The starting design is a helical minibinder of 70 residues, set against an acetyltransferase from Bacteroidota.

Target sequence: MNPKVKWPVHFTSKVLAPENIKKGILCDPGDNFNNYIQANNGIIFGSNIELGPGVSIISSNHKNDNLRKHTKGKSITIGNNVWIGANSTVLPEVSIGNNVIIGANSLVNKDIPSNSVAVGNPCKVIKQKEPYTEDLSAIIFNKKLPKKFYDF

Starting binder sequence: NELEEKMDKFGKSEEDKFILHKLKKVLIRAKLLGKDVEKAEKFVLEIIDIPAKNPDSFDKVMEKIDKYQQ

Co-folded model of the target and the binder:
């Protein structure tokens, strides 16, 4: 258990470098079975994010010339209203847009545009989604939510 | 309100606290969207009545919550 993590993390899950995670509401990376969240290069989440069991989000690789060190690179970004299916992996420097569903057992090694359903290894967009007509992040951003919803 | 009282009295184990966390997210999401609030409240009440002290029960409860959110 990492004492720096301020949200519920399942005991089978691991969150590394949590100080490098930025996130909105309804987003608690590691609140499912066997998540592996490695934020060495940073991970930026929007709001309303769900990770299936066994999901890994890996923000950096080991260096080829020193396996004790990690590569530097840009942060992973994941937008609002994103569902990542069971046993999928998100690789370094990937950007996932808003209103995205990643199917189970997917390897996300490239950016996924907003309003998409994507699956596979390697992950590919297979369907467009209608834009999300109810914007949770807009409601939250406007600060209309009573404090008890944040501290629930 | 009855639901809030039952949630406040929901068990004290780490497993119970984790289940409560997931149930709060179900309710918050429904209330923010203004959509299926009554359905979400009924679902949460159903889960609260299930004992969550048994590892098999915990796993099954978590599966139910994940399926509801899909």
């Amino acid at each position: 258990m990492n004492p720096k993590v301020k949200w519920p993390v399942h005991f089978t899950s691991k969150v590394l470098a949590p100080e490098n995670i930025k996130k909105g509401i309804l987003c608690d990376p590691g609140d499912n079975f066997n998540n592996y969240i490695q934020a060495n290069n940073g991970i930026i989440f929007g709001s309303n994010i769900e990770l299936g069991p066994g999901v890994s989000i890996i923000s950096s690789n080991h260096k080829n010339d020193n396996l004790r060190k990690h590569t530097k690179g840009k942060s992973i970004t994941i937008g609002n209203n994103v569902w990542i299916g069971a046993n999928s992996t998100v690789l370094p420097e990937v950007s996932i847009g808003n209103n995205v569903i990643i199917g189970a057992n997917s390897l996300v090694n490239k950016d996924i545009p907003s309003n998409s359903v994507a699956v596979g290894n390697p992950c590919k967009v297979i369907k467009q989604k209608e834009p999300y007509t109810e914007d949770l992040s807009a409601i939250i951003f406007n600060k209309k939510l009573p404090k008890k919803f944040y501290d629930f | 309100n009855e639901l809030e009282e039952k949630m406040d009295k929901f068990g004290k184990s780490e497993e119970d606290k984790f289940i409560l966390h997931k149930l709060k997210k179900v309710l918050i999401r429904a209330k923010l969207l203004g959509k299926d609030v009554e359905k979400a409240e009924k679902f949460v009440l159903e889960i609260i009545d299930i004992p969550a002290k048994n590892p098999d029960s915990f796993d099954k409860v978590m599966e139910k919550i994940d399926k509801y959110q899909q």

All structures and binding effects here are computed estimates, still to be confirmed by experiment.

The binder's second helix makes most of the contacts. Near one end, its Phe18 rests on target Pro8, Val9, His10 and Asp31, with binder His21 hydrogen bonding to Asp31 alongside. In the middle, binder Lys22, Lys25 and Arg29 form salt bridges with an acidic patch made of target Asp28, Asp31 and Glu50. Farther along, binder Ile28, Leu32 and Leu33 meet a largely hydrophobic surface that includes target Leu26, Tyr132, Leu136, Leu145 and Phe149. From the fourth helix, binder Phe58 and Met62 lie against target Phe33, and binder Asp66 hydrogen bonds to target Asn32.

## Variant 1: position 15

If glutamate 15 is changed to asparagine, predicted binding stays about the same. The glutamate, on the second helix, has no lasting contact with the target, and the asparagine only grazes target Phe11. This peripheral position seems to contribute little either way, and the starting design remains the current lead.

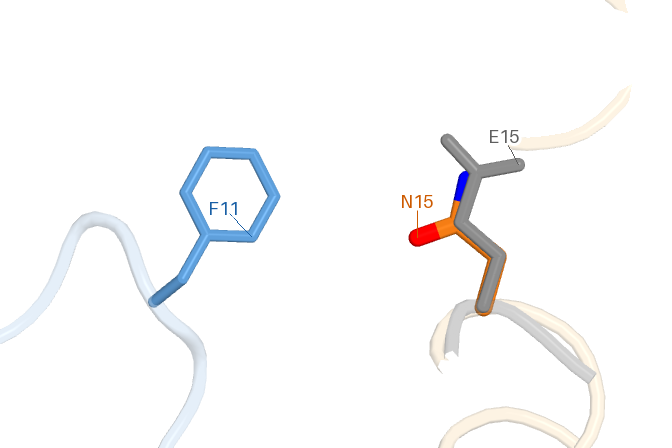
Glutamate 15 to asparagine beside target Phe11, with the old side chain in gray, the new one in orange and target residues in blue. Here and below, any dashes link polar atoms that lie close in one sampled model; a bond that most other predictions lack is treated as absent in the text.

## Variant 2: position 32

The leucine 32 to tryptophan variant keeps its predicted affinity. Leucine sits against target Leu136 and Leu145, whereas the larger indole leaves Leu145 and reaches Ile25, Leu26, Asn48 and Ile140. Binder Ile28 meanwhile loses target Phe152. The site has room for a big ring, but the wider reach brings no net gain, and the substitution is dropped.

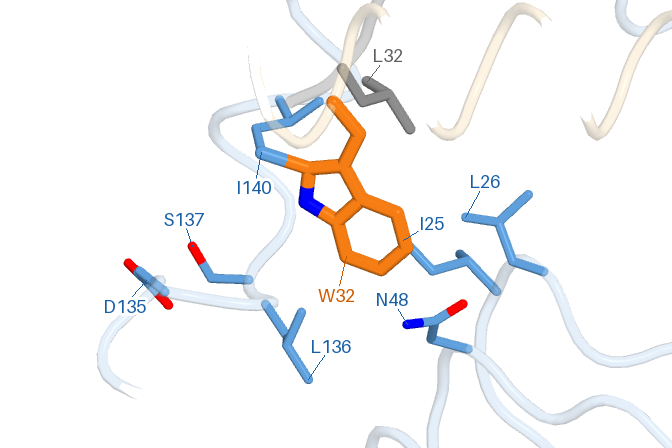
Leucine 32 to tryptophan among target Ile25, Leu26, Asn48, Leu136 and Ile140.

## Variant 3: positions 32 and 62

Incorporating leucine 32 to histidine together with methionine 62 to aspartate is expected to reduce affinity. The variant cannot be placed reliably on the target. Both substitutions put polar groups where hydrophobic ones lay, Leu32 against target Leu136 and Leu145, and Met62 against target Phe33. Either or both could be responsible, and neither is kept.

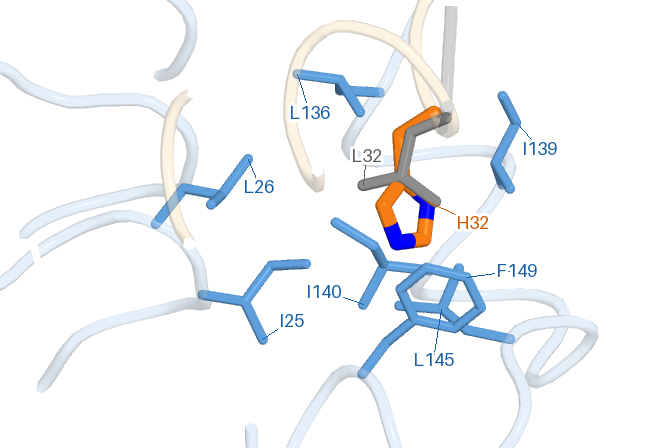
Leucine 32 to histidine, overlaid on the earlier design's pose, near target Leu26, Leu136, Leu145 and Phe149.

## Variant 4: position 33

When introduced into this binder, leucine 33 to methionine has little effect on modelled binding. Leucine touches target Tyr132 and Glu134, while methionine retains only Tyr132. One flexible hydrophobic chain apparently serves about as well as the other at this end of the second helix, so the current lead stands.

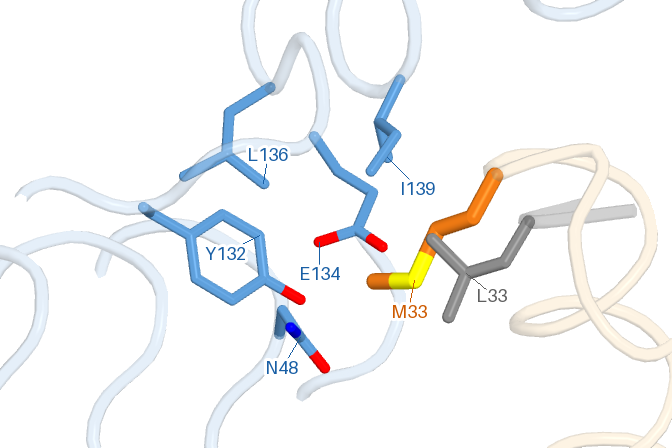
Leucine 33 to methionine near target Tyr132, Glu134 and Leu136.

## Variant 5: position 66

For aspartate 66 to asparagine, the predicted affinity is an improvement over the current lead. Both side chains hydrogen bond to target Asn32 from the fourth helix, so the contacts alone do not explain the gain. Plausibly, a neutral amide keeps the bond without bringing negative charge toward an already acidic surface. This variant becomes the current lead.

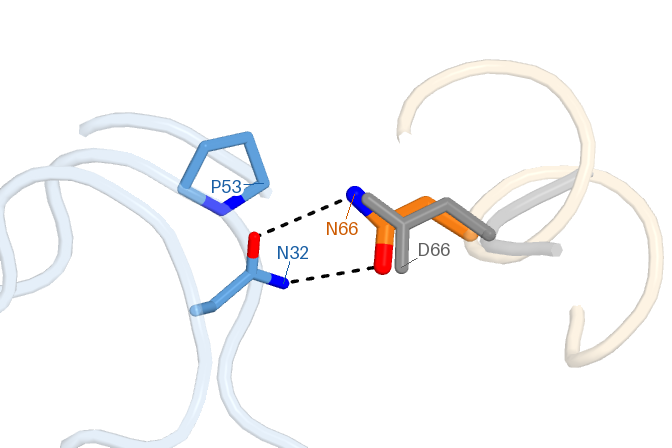
Aspartate 66 to asparagine beside target Asn32 and Pro53.

## Variant 6: position 18

If phenylalanine 18 is changed to asparagine, binding is predicted to weaken. In the current lead the ring covers target Val9, His10 and Asp31, but asparagine reaches only His10. Binder Lys22 also loses its hydrogen bond to the Asp31 backbone, although His21 gains one to target Asp28. A short polar chain probably covers too little of this loop surface, and Phe18 stays.

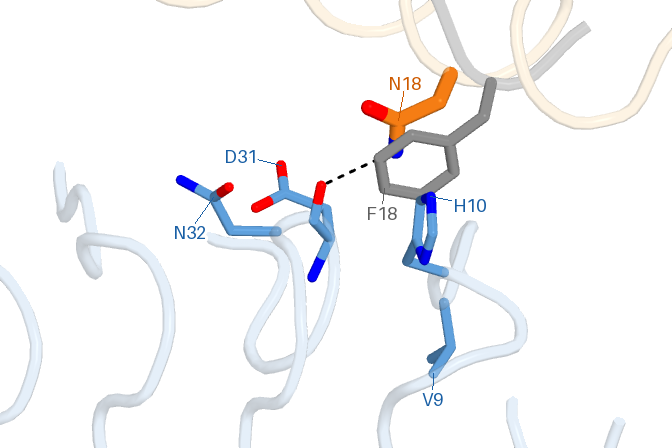
Phenylalanine 18 to asparagine near target Val9, His10 and Asp31.

## Variant 7: position 29

The arginine 29 to glutamate variant loses predicted affinity. Arginine hydrogen bonds to target Asn48 and forms a salt bridge with Glu50, while the glutamate variant has no dependable bound arrangement. Reversing the charge likely turns attraction to Glu50 into repulsion, and Arg29 is retained.

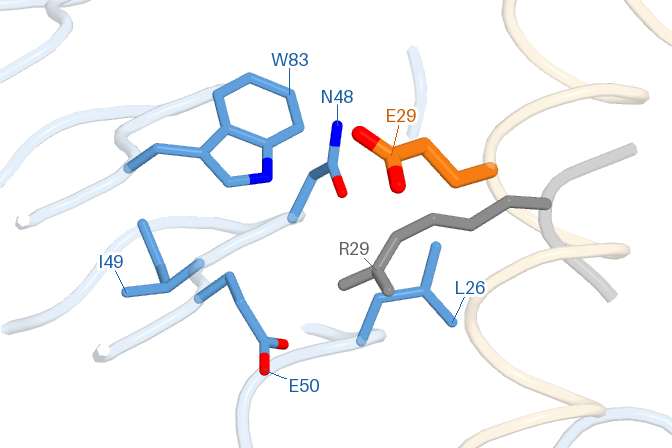
Arginine 29 to glutamate near target Asn48, Ile49 and Glu50.

## Variant 8: positions 18 and 21

Incorporating phenylalanine 18 to histidine along with histidine 21 to methionine should lower affinity, according to the prediction. His18 gains a hydrogen bond to the backbone of target Asp31 but gives up Val9. Met21 reaches target Phe152, at the cost of the Asp28 contact and the hydrogen bond His21 made to Asp31. Binder Lys22 and Gln69 lose hydrogen bonds too. The polar network appears disturbed, though neither substitution can be singled out, and both are discarded.

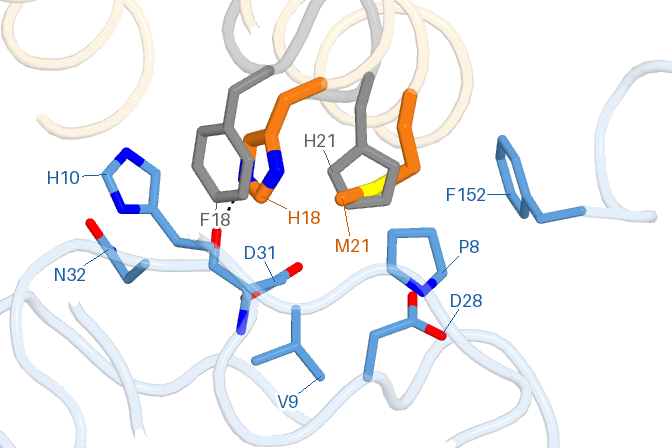
Phenylalanine 18 to histidine and histidine 21 to methionine near target Pro8, Val9, His10, Asp28, Asp31 and Phe152.

## Variant 9: position 28

Introduced into the current lead, isoleucine 28 to alanine leaves computed binding much as it was. Isoleucine lies against target Leu26, Phe149 and Phe152, while alanine touches Phe149 and Tyr150. The tolerance for so small a side chain suggests that bulk here matters less than the contacts imply. Ile28 remains.

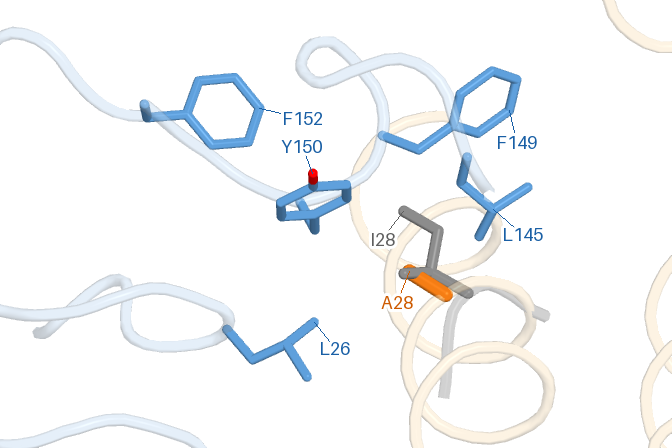
Isoleucine 28 to alanine among target Leu26, Phe149, Tyr150 and Phe152.

## Variant 10: position 58

With phenylalanine 58 to leucine, predicted affinity shows no real departure from the current lead. The ring, on the fourth helix, touches target His10 and Phe33, whereas leucine makes no persistent contact. Those ring contacts therefore look dispensable, but removing them gains nothing and Phe58 is kept.

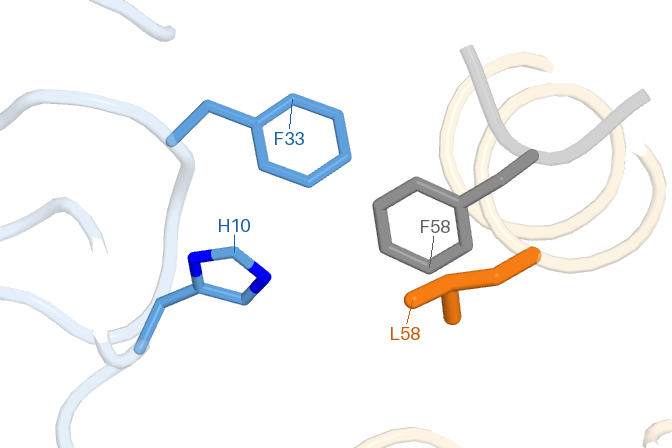
Phenylalanine 58 to leucine near target His10 and Phe33.

## Variant 11: position 66

If asparagine 66 is changed to lysine, modelled binding weakens. Asparagine hydrogen bonds to target Asn32, and with lysine the complex no longer settles into a trustworthy pose. Since asparagine outperforms both aspartate and lysine, the site seems to favor a compact neutral partner over either charge. Asn66 stays.

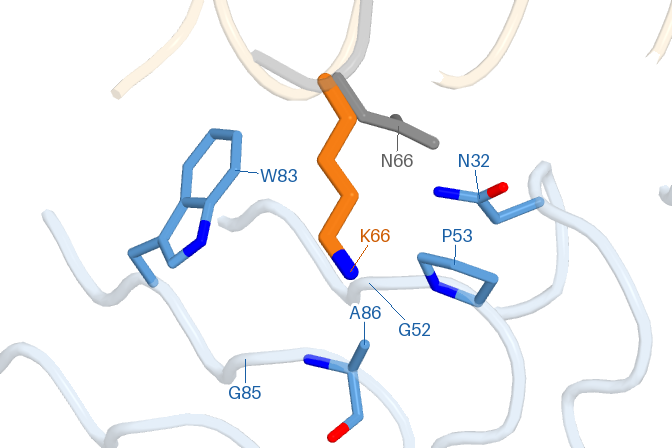
Asparagine 66 to lysine, overlaid on the earlier design's pose, near target Asn32, Pro53 and Trp83.

## Variant 12: position 18

The phenylalanine 18 to threonine variant is predicted to lose affinity. Its placement is too uncertain to show what replaces the ring's contacts with target Val9, His10 and Asp31. Threonine is probably too short to span them, and its branched shape is less suited to a helix. It is not adopted.

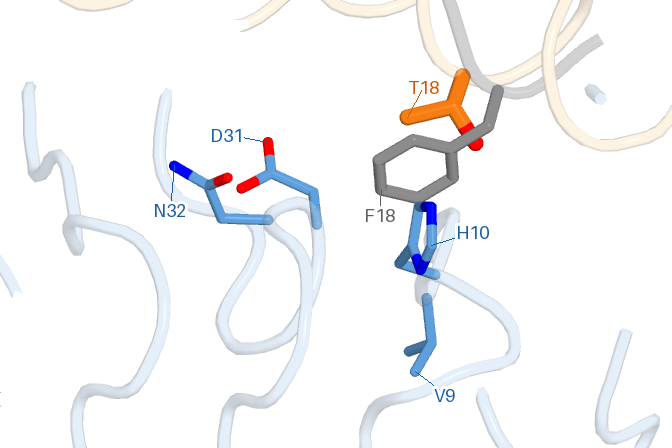
Phenylalanine 18 to threonine near target Val9, His10 and Asp31.

## Variant 13: positions 22 and 25

Incorporating lysine 22 to tyrosine and lysine 25 to alanine sharply reduces predicted affinity. Both lysines form salt bridges with target Asp31 and Glu50, and Lys25 also pairs with Asp28. Without them, no convincing pose emerges. Stripping positive charge from opposite the acidic patch is the likely cause, although the share of each substitution is unknown. Both lysines stay.

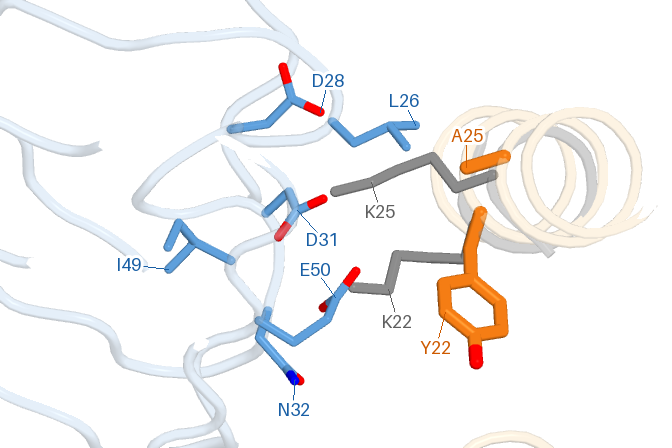
Lysine 22 to tyrosine and lysine 25 to alanine, overlaid on the earlier design's pose, near target Asp28, Asp31 and Glu50.

## Variant 14: position 18

When introduced into this binder, phenylalanine 18 to aspartate severely impairs modelled binding. The variant has no reliable fit to the target. Like asparagine and threonine, aspartate lacks the reach of the ring, and it also brings a negative charge close to target Asp31, which may explain the larger loss. The current lead is unchanged.

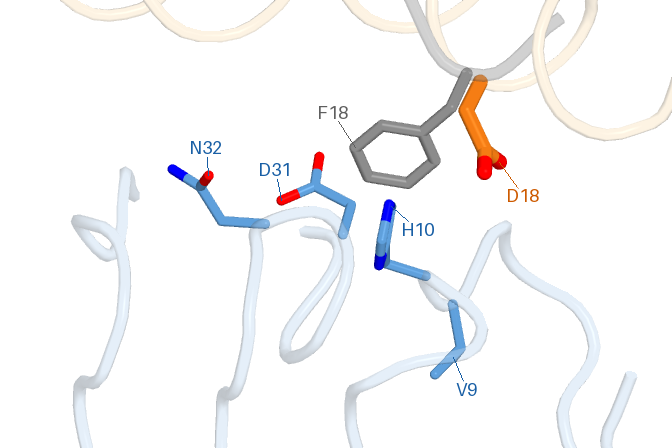
Phenylalanine 18 to aspartate near target Val9, His10 and Asp31.

## Variant 15: position 33

For leucine 33 to phenylalanine, the affinity prediction is a step up from the current lead. There, leucine touches target Leu136, while the new ring lies against Tyr132 and Glu134. Binder Arg29 gains a hydrogen bond to the backbone of target Ile49, though Gln69 loses its bond to Glu50. A rigid aromatic face may suit Tyr132 better than leucine or methionine does. Phe33 joins Asn66 in the new current lead.

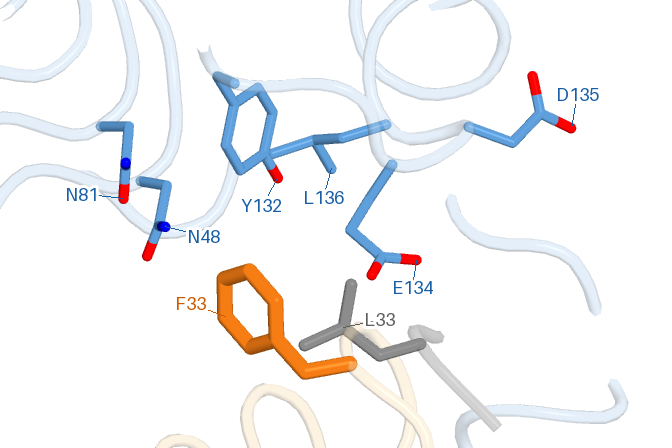
Leucine 33 to phenylalanine near target Asn48, Tyr132, Glu134 and Leu136.

## Variant 16: positions 16 and 61

If aspartate 16 is changed to glutamate and valine 61 to alanine, predicted binding improves. Neither position holds a steady contact before or after, and binder Phe58 actually loses target His10, so the interface offers no explanation. Both new residues generally favor helices more than those they replace, which might stabilize the second and fourth helices. The two are carried forward together, their separate effects unresolved.

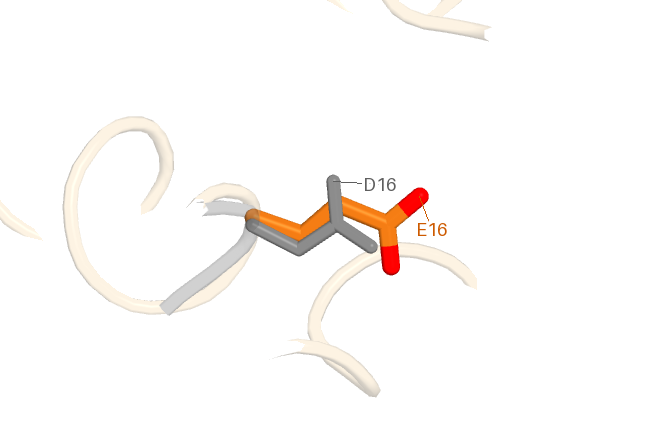
Aspartate 16 to glutamate, with no target residue near enough to be drawn.

## Variant 17: position 32

The leucine 32 to tyrosine variant holds its computed affinity. Both side chains rest on target Leu145. As with tryptophan, an aromatic ring is accommodated without evident benefit, so Leu32 remains.

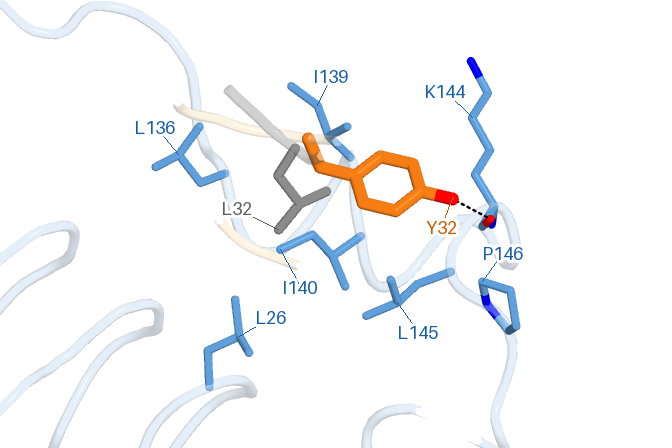
Leucine 32 to tyrosine near target Leu136, Ile140 and Leu145.

## Variant 18: position 18

Incorporating phenylalanine 18 to methionine is not expected to alter affinity appreciably. Methionine covers the same target residues as the ring in the current lead: Pro8, Val9, His10 and Asp31. Set beside the losses with short polar residues, this suggests that the position needs hydrophobic reach more than aromaticity. Phe18 is retained.

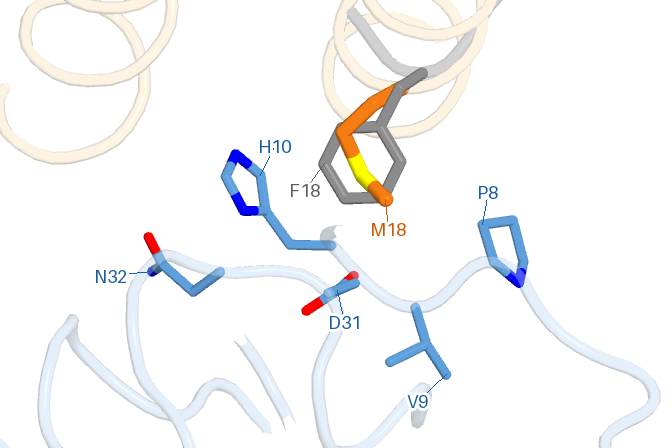
Phenylalanine 18 to methionine against target Pro8, Val9, His10 and Asp31.

## The final design and what the target favors

The best design overall is variant 16, which combines aspartate 16 to glutamate, leucine 33 to phenylalanine, valine 61 to alanine and aspartate 66 to asparagine. It is predicted to bind far better than the starting design, with a confidently modelled interface.

Final binder sequence: NELEEKMDKFGKSEEEKFILHKLKKVLIRAKLFGKDVEKAEKFVLEIIDIPAKNPDSFDKAMEKINKYQQ

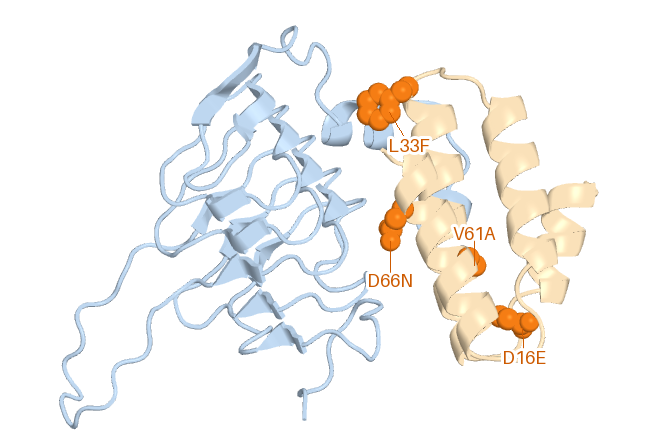
The whole final complex, with the target in pale blue, the binder in pale orange and side chains that differ from the start as orange spheres.

The predictions favor a positively charged helix face opposite target Asp28, Asp31 and Glu50, supplied by binder Lys22, Lys25 and Arg29, with His21 hydrogen bonding nearby. On one side, binder position 18 needs a large hydrophobic side chain, phenylalanine or methionine, to cover the loop from target Pro8 to His10. On the other, position 33 does best with phenylalanine, which in the final complex lies against target Asn48, Tyr132 and Leu136. Position 66 prefers a neutral amide facing target Asn32.

Binder positions 15, 28, 32 and 58 tolerate the single substitutions tried without predicted gain. Glu16 and Ala61 are favored as a pair, despite making no steady contact.

The predictions argue against short polar residues at binder position 18, especially aspartate, and against glutamate at 29 or lysine at 66. They also disfavor removing both central lysines, combining histidine at 18 with methionine at 21, and making positions 32 and 62 polar together.